Shaping a nanobody against ribosomal protein uL23

How does a binder grip a surface where charged side chains sit right beside oily ones? Covering hydrophobic groups is favorable, but taking water away from a charge or a backbone amide has a cost. That is the problem this site on large ribosomal subunit protein uL23 poses for a 113-residue nanobody.

Target sequence: MEARDILRKPIVTEKTMALLEDNKYSFLVDIKANKSEIKKAVEQIFKVKVEKVNTLIVKGKPKRVRNSVGRTSDVKKAIVKLREGDKIELFEGI

Starting nanobody: EVQLVESGGGVVQPGGSLRLSCVASRIPIEDNIMAWYRQTPGNQRDWLATIFFAGFTIYADSVKGRFTVSRDNAKNTVYLQMNSLRPEDTALYYCRDITNSYWGQGTLVTVSS

Here is the predicted structure of the unmutated complex.
């Protein structure tokens, strides 16, 4: 699985932006990716060292679509803590 | 050698619009995380917008709703559409390949009151 296929997008909320103070970055990731694959993907894409990966699966919710009930897709979220001194420059000025 | 070349800067009145272009060579832009920054003299470069692999976009609060980043993979080009321009948007605008840490030369935007 390619690194760019694992990291789907950054998660930008008030809570996740607060985690940046602890050098923690939040991503939506491929549901099939394990912690080791996520660590390698982040290190490969951003040229950083990852200390820790935490993951959480968020179950899809029931969703009404006309005359039927559908379901939103399950998603996996990852919180990635970088080694001290490393950072990802997605949101910072230089 | 990777090169990023910005163009489309110029002088525009407040409330006007400009579209900046960033043409990349020797890298496929769809395989990289591309971003726009701007800089005023004596200040750090400010991040404006980022476009992720699958086309997901994020914006700085200062430009959200006014600026739109997009790309044309066939032309290997990233765009920044700037609407409702203000005098404080006057700056040198840079394209960046975040994945490989390459910068363009910049294109100047002047919004005169």
């Amino acid at each position: 699985m390619e690194a760019r296929d694992i990291l789907r997008k950054p998660i930008v909320t008030e809570k996740t932006m607060a985690l940046l103070e602890d050098n923690k970055y939040s991503f939506l990731v491929d549901i099939k990716a394990n912690k080791s694959e996520i660590k390698k993907a982040v290190e490969q894409i951003f040229k950083v060292k990852v200390e820790k990966v935490n993951t959480l699966i968020v179950k899809g919710k029931p969703k009404r679509v006309r005359n039927s009930v559908g379901r939103t897709s399950d998603v996996k979220k990852a919180i990635v803590k970088l080694r001290e001194g490393d950072k990802i420059e997605l949101f910072e000025g230089i | 050698e990777v090169q990023l070349v910005e163009s489309g800067g110029g002088v525009v009145q407040p409330g006007g619009s400009l579209r900046l272009s960033c043409v990349a060579s020797r890298i496929p832009i769809e395989d990289n995380i591309m971003a726009w920054y701007r800089q005023t003299p004596g200040n750090q470069r400010d991040w404006l917008a980022t476009i992720f692999f699958a086309g997901f976009t994020i914006y700085a609060d200062s430009v959200k709703g006014r600026f739109t980043v997009s790309r044309d993979n066939a032309k290997n080009t990233v765009y920044l559409q700037m609407n409702s321009l203000r005098p404080e948007d006057t700056a040198l605008y840079y394209c960046r390949d975040i994945t490989n840490s390459y910068w363009g030369q910049g294109t100047l935007v002047t919004v005169s009151s």

All structures and binding outcomes here are computed predictions, and none is measured. Numbering runs sequentially along each chain, without an antibody scheme, and residues belong to the nanobody unless marked as the target's. Each round makes one or more replacements in the working design, the best so far, and is judged against it.

Round 1. What does F53→D do in the CDR2 loop?

Result: A large predicted loss. F53 rests against target R4 and I45, whereas the aspartate variant cannot be placed reliably. A short acid probably cannot replace the ring's nonpolar surface, even near an arginine.

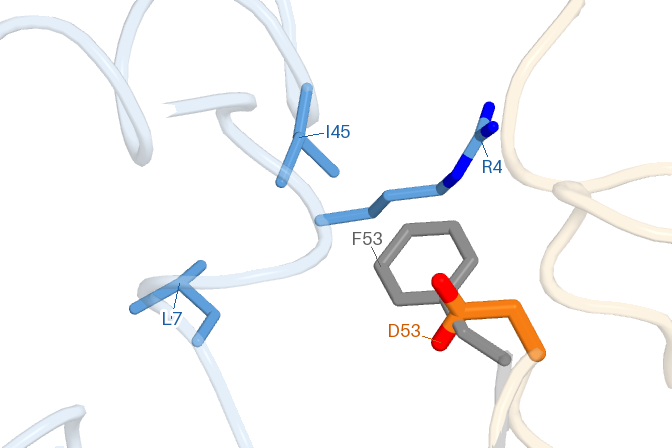
F53→D laid onto the earlier pose near target R4, L7 and I45, with the old side chain gray, the new one orange and target residues blue. Here and below, any dashes link polar atoms that lie close in one sampled model; the text counts only contacts that most of the models share.

Round 2. How does F52→W fare next door?

Result: It is predicted to bind better, and is kept. Tryptophan retains phenylalanine's contacts with target R8, K9, P10 and L90, reaches target F27, and hydrogen-bonds to the target backbone at L7 and R8. Its larger ring and NH group seem suited to this partly polar surface.

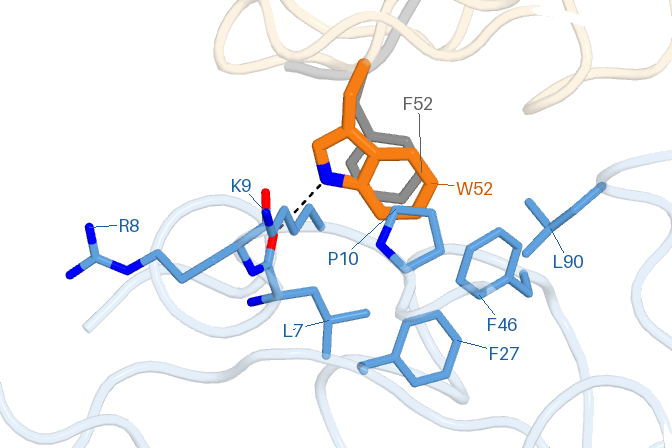
F52→W among target L7, R8, K9, P10, F27 and L90.

Round 3. What happens when CDR2 takes F53→W, A54→N and F56→Y together?

Result: A predicted gain, and all three enter the working design. W53 still covers target R4 and I45 and adds a hydrogen bond to that arginine's backbone. N54 bonds to the backbone of target R8, where alanine had no lasting contact, and Y56 stays against target K9 and P10. W52 loses its backbone bonds but now leans on target L7. No single replacement can claim the gain.

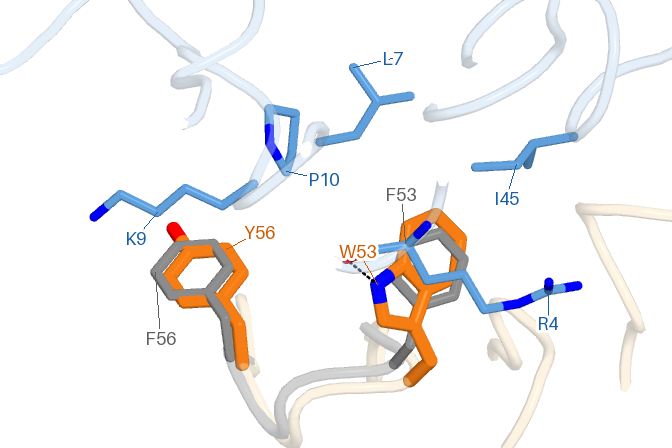
F53→W and F56→Y with target R4, L7, K9, P10 and I45.

Round 4. What about W52→H with I98→K in CDR3?

Result: The pair is far inferior by the score. W52 lies along target L7 to P10 and F27, and I98 touches target L90, but the variant has no dependable binding position. The smaller ring, the new charge or both could be responsible.

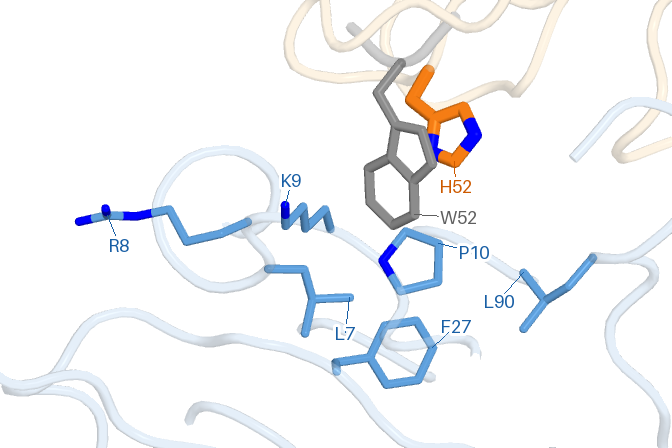
W52→H with target L7 to P10, F27 and L90.

Round 5. Where do Y56→K, I58→T and I98→L lead?

Result: To a large predicted loss. The original residues meet the target at K9 and P10, at F91, and at L90, respectively, while the variant's placement is uncertain. Lysine beside target K9 may be repelled, and threonine offers less oily surface, but these effects are not separated.

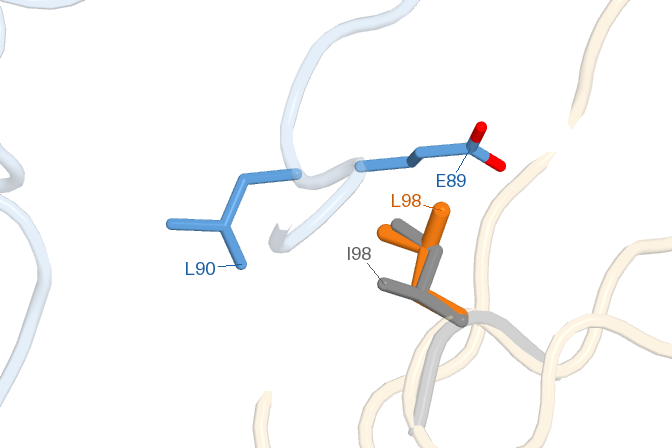
I98→L laid onto the earlier pose beside target E89 and L90.

Round 6. What is the effect of W52→V alone?

Result: It is predicted to bind much worse. Tryptophan's broad contact shrinks to a graze of target R8 and P10, and Y56 also loses that proline. Valine appears too small for the space, and a new bond from R96 to the backbone of target E89 does not compensate.

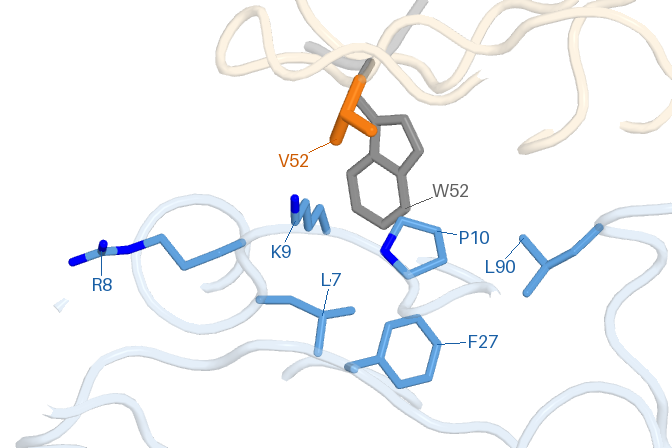
W52→V beside target L7 to P10, F27 and L90.

Round 7. How does the design respond to Y56→E?

Result: It is inferior by the score. Glutamate keeps touching target K9 and forms a salt bridge with it, but gives up tyrosine's contact with target P10. A ring against proline is plausibly worth more here than a charge pair competing with water.

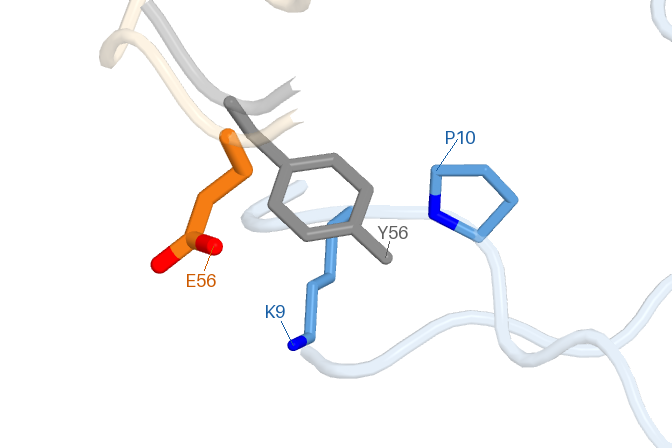
Y56→E with target K9 and P10.

Round 8. What follows from I98→A?

Result: Predicted binding is about the same, so I98 stays. Isoleucine sits against target L90, while alanine only brushes target E89 and L90. Either that packing matters little, or new hydrogen bonds from Y37, W53 and R96 to the target backbone offset its loss.

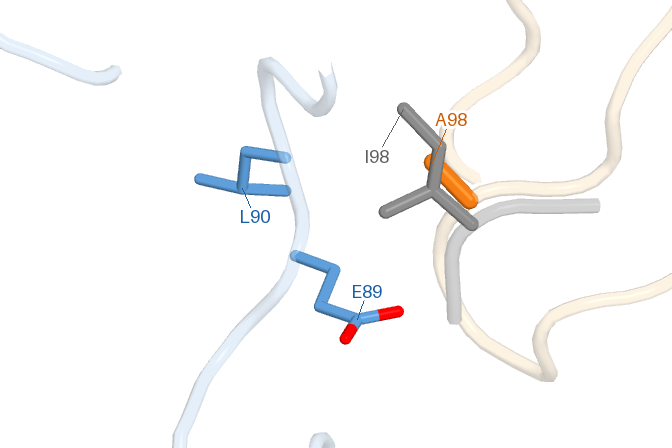
I98→A near target E89 and L90.

Round 9. What does I33→T do in CDR1?

Result: It brings a large predicted loss. Isoleucine presses against target F46, whereas threonine leaves that ring and merely skims target L90. A smaller, more polar side chain seems a poor partner for this hydrophobic patch.

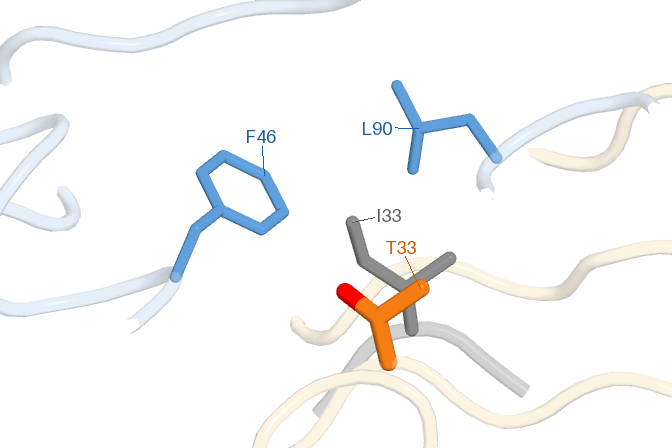
I33→T with target F46 and L90.

Round 10. And I33→L at the same position?

Result: Leucine is predicted to bind worse. Both isomers touch target F46, so the contacts do not explain the difference. Isoleucine's branching near the backbone may simply fit better.

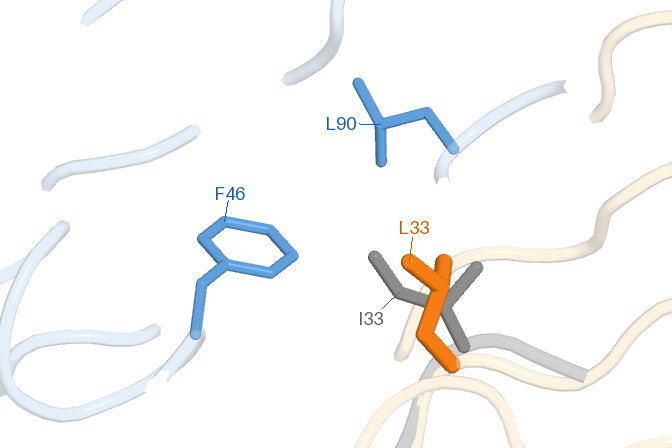
I33→L beside target F46 and L90.

Round 11. How does W52→F, restoring the starting residue, compare?

Result: It is inferior by the score. Phenylalanine meets target P10 and L90 but misses target L7, R8, K9 and F27. Together with rounds 2 and 6, this suggests that broad ring coverage matters at position 52.

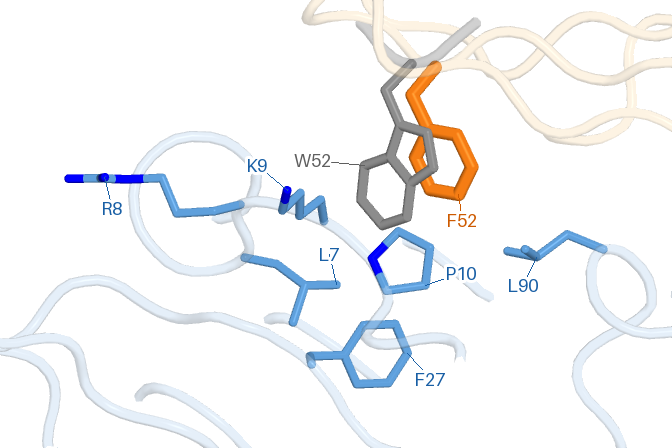
W52→F among target L7 to P10, F27 and L90.

Round 12. What comes of N54→G?

Result: A predicted loss. Asparagine's hydrogen bond to the backbone of target R8 disappears, and glycine makes no persistent contact. W53 gains a bond to the backbone of target L7, but the missing bond or a floppier loop apparently outweighs it.

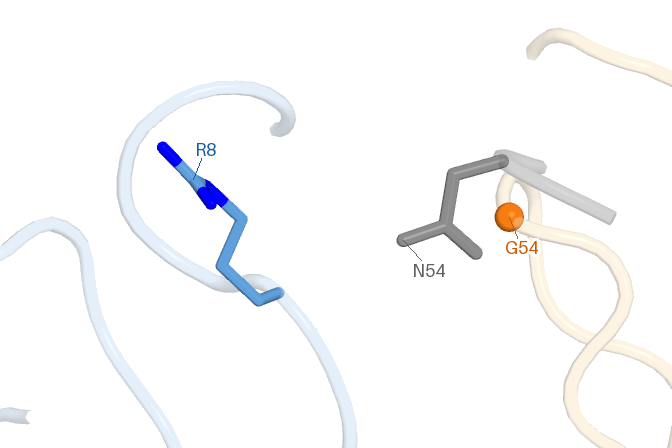
N54→G next to target R8.

Round 13. How does R96→H fare in CDR3?

Result: It is roughly level by the score, and R96 remains. The salt bridge to target E89 becomes a hydrogen bond, suggesting that a polar partner suffices there without a full positive charge.

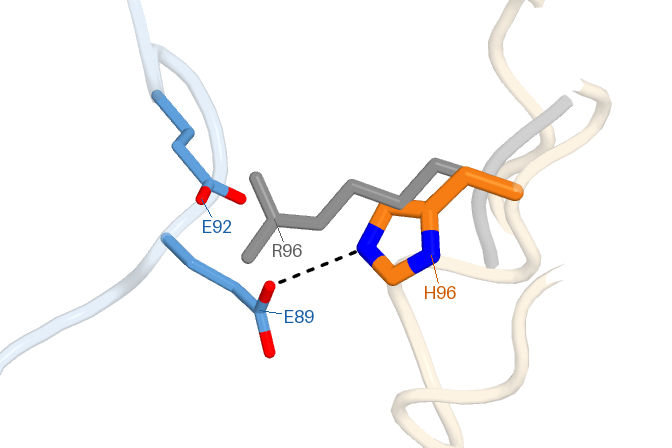
R96→H with target E89 and E92.

Round 14. What about I98→M?

Result: There is no clear predicted change, and the working design stands. Methionine takes over isoleucine's contact with target L90, while framework W47 picks up target G93. Position 98 seems tolerant of different nonpolar shapes.

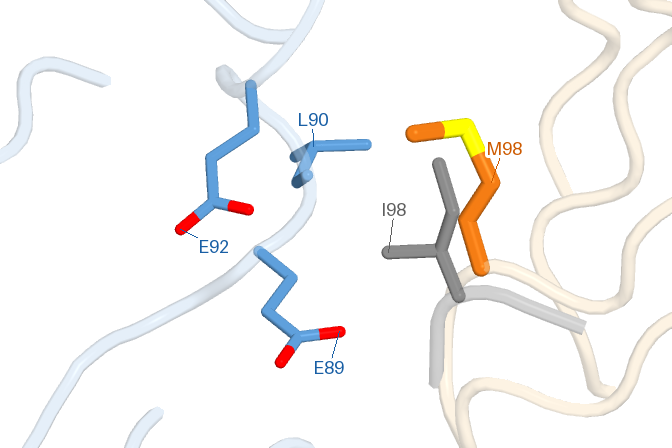
I98→M near target E89, L90 and E92.

Round 15. What do T50→H in CDR2 and S101→N in CDR3 do together?

Result: The pair is superior by the score, and both are carried forward. Where threonine hardly reaches target L90, histidine bonds to its backbone and lies against target L90 and F91. Position 101 only grazes target E89 before and after, and framework R45 gains contact with target I94. The contacts point toward H50, but neither replacement is tested alone.

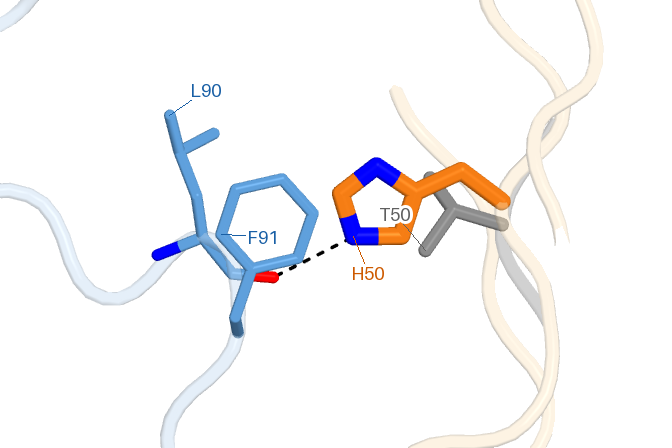
T50→H with target L90 and F91.

Round 16. What happens with W53→E?

Result: It is predicted to bind far worse. Tryptophan covers target R4, L7 and I45 and bonds to the backbone of the first two, while the glutamate variant finds no convincing pose. As in round 1, an acid seems unable to stand in for a ring.

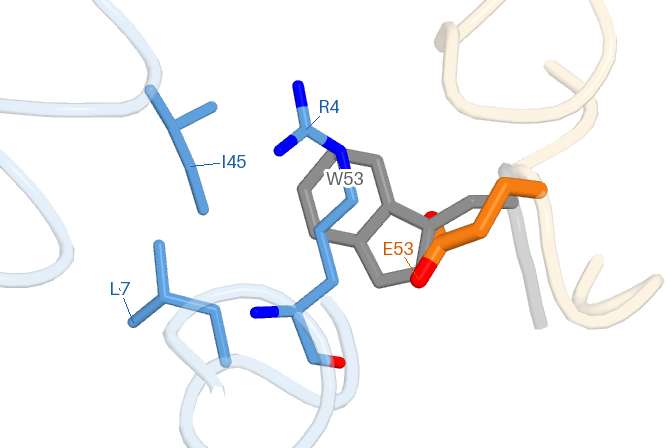
W53→E laid onto the earlier pose near target R4, L7 and I45.

Round 17. How does I58→M in CDR2 compare?

Result: It gives a predicted gain and joins the working design. Isoleucine by now rests on target V12, and methionine touches both that residue and target I94, probably thanks to its longer, flexible chain. Other contacts shift too: W47 replaces R45 against target I94, I33 gains target L90, and H50 loses its backbone bond.

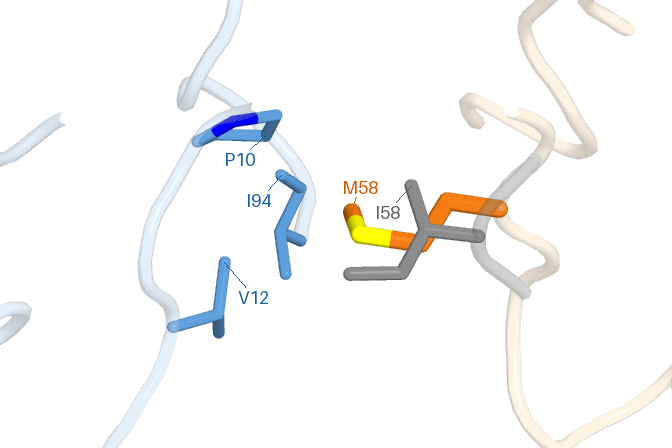
I58→M with target P10, V12 and I94.

Round 18. What do E30→R in CDR1 and I98→L bring?

Result: Essentially a tie in predicted binding, so neither is kept. Position 30 makes no sustained target contact with either charge, and leucine meets target L90 as isoleucine does. This hints that the loss in round 5 comes from position 56, 58 or both.

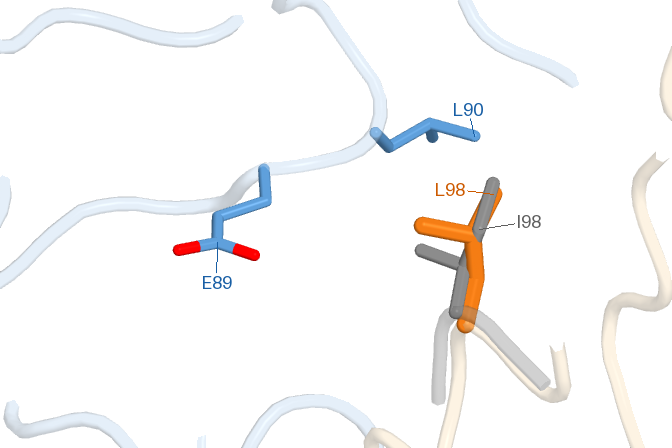
I98→L beside target E89 and L90.

The best design overall is that of round 17, predicted to bind far better than the start and with a confidently modelled interface. It carries T50→H, F52→W, F53→W, A54→N, F56→Y, I58→M and S101→N.

Final sequence: EVQLVESGGGVVQPGGSLRLSCVASRIPIEDNIMAWYRQTPGNQRDWLAHIWWNGYTMYADSVKGRFTVSRDNAKNTVYLQMNSLRPEDTALYYCRDITNNYWGQGTLVTVSS

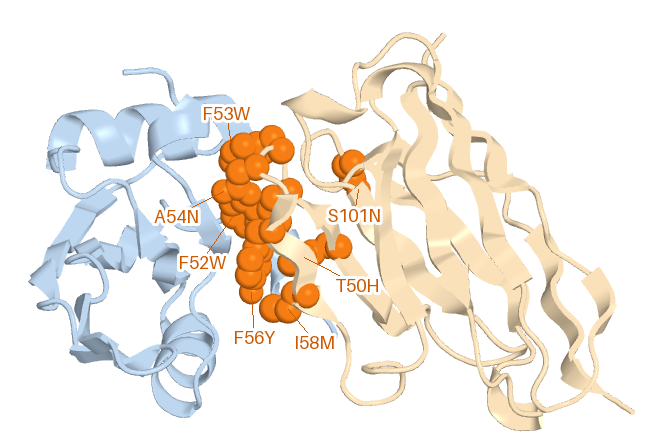
The final complex, with the target pale blue, the nanobody pale orange and side chains that differ from the start as orange spheres.

The predictions favor a binder that lays an aromatic CDR2 across the target's stretch from R4 to P10. Tryptophan is preferred at position 52, with rings also at 53 and 56, and asparagine at 54 to bond to the target backbone. Around this core, they favor isoleucine at 33 against target F46 and methionine at 58 spanning target V12 and I94. Histidine at 50 covers target L90, though its support comes only in combination with N101.

CDR3 looks more forgiving: position 96 accepts arginine or histidine opposite target E89, and 98 accepts several nonpolar side chains. The predictions argue against shrinking 52, placing threonine or leucine at 33, removing the side chain at 54, and trading the rings at 53 or 56 for acids. Despite the target's nearby positive charges, broad packing and hydrogen bonds to its backbone are predicted to serve better than added negative charge.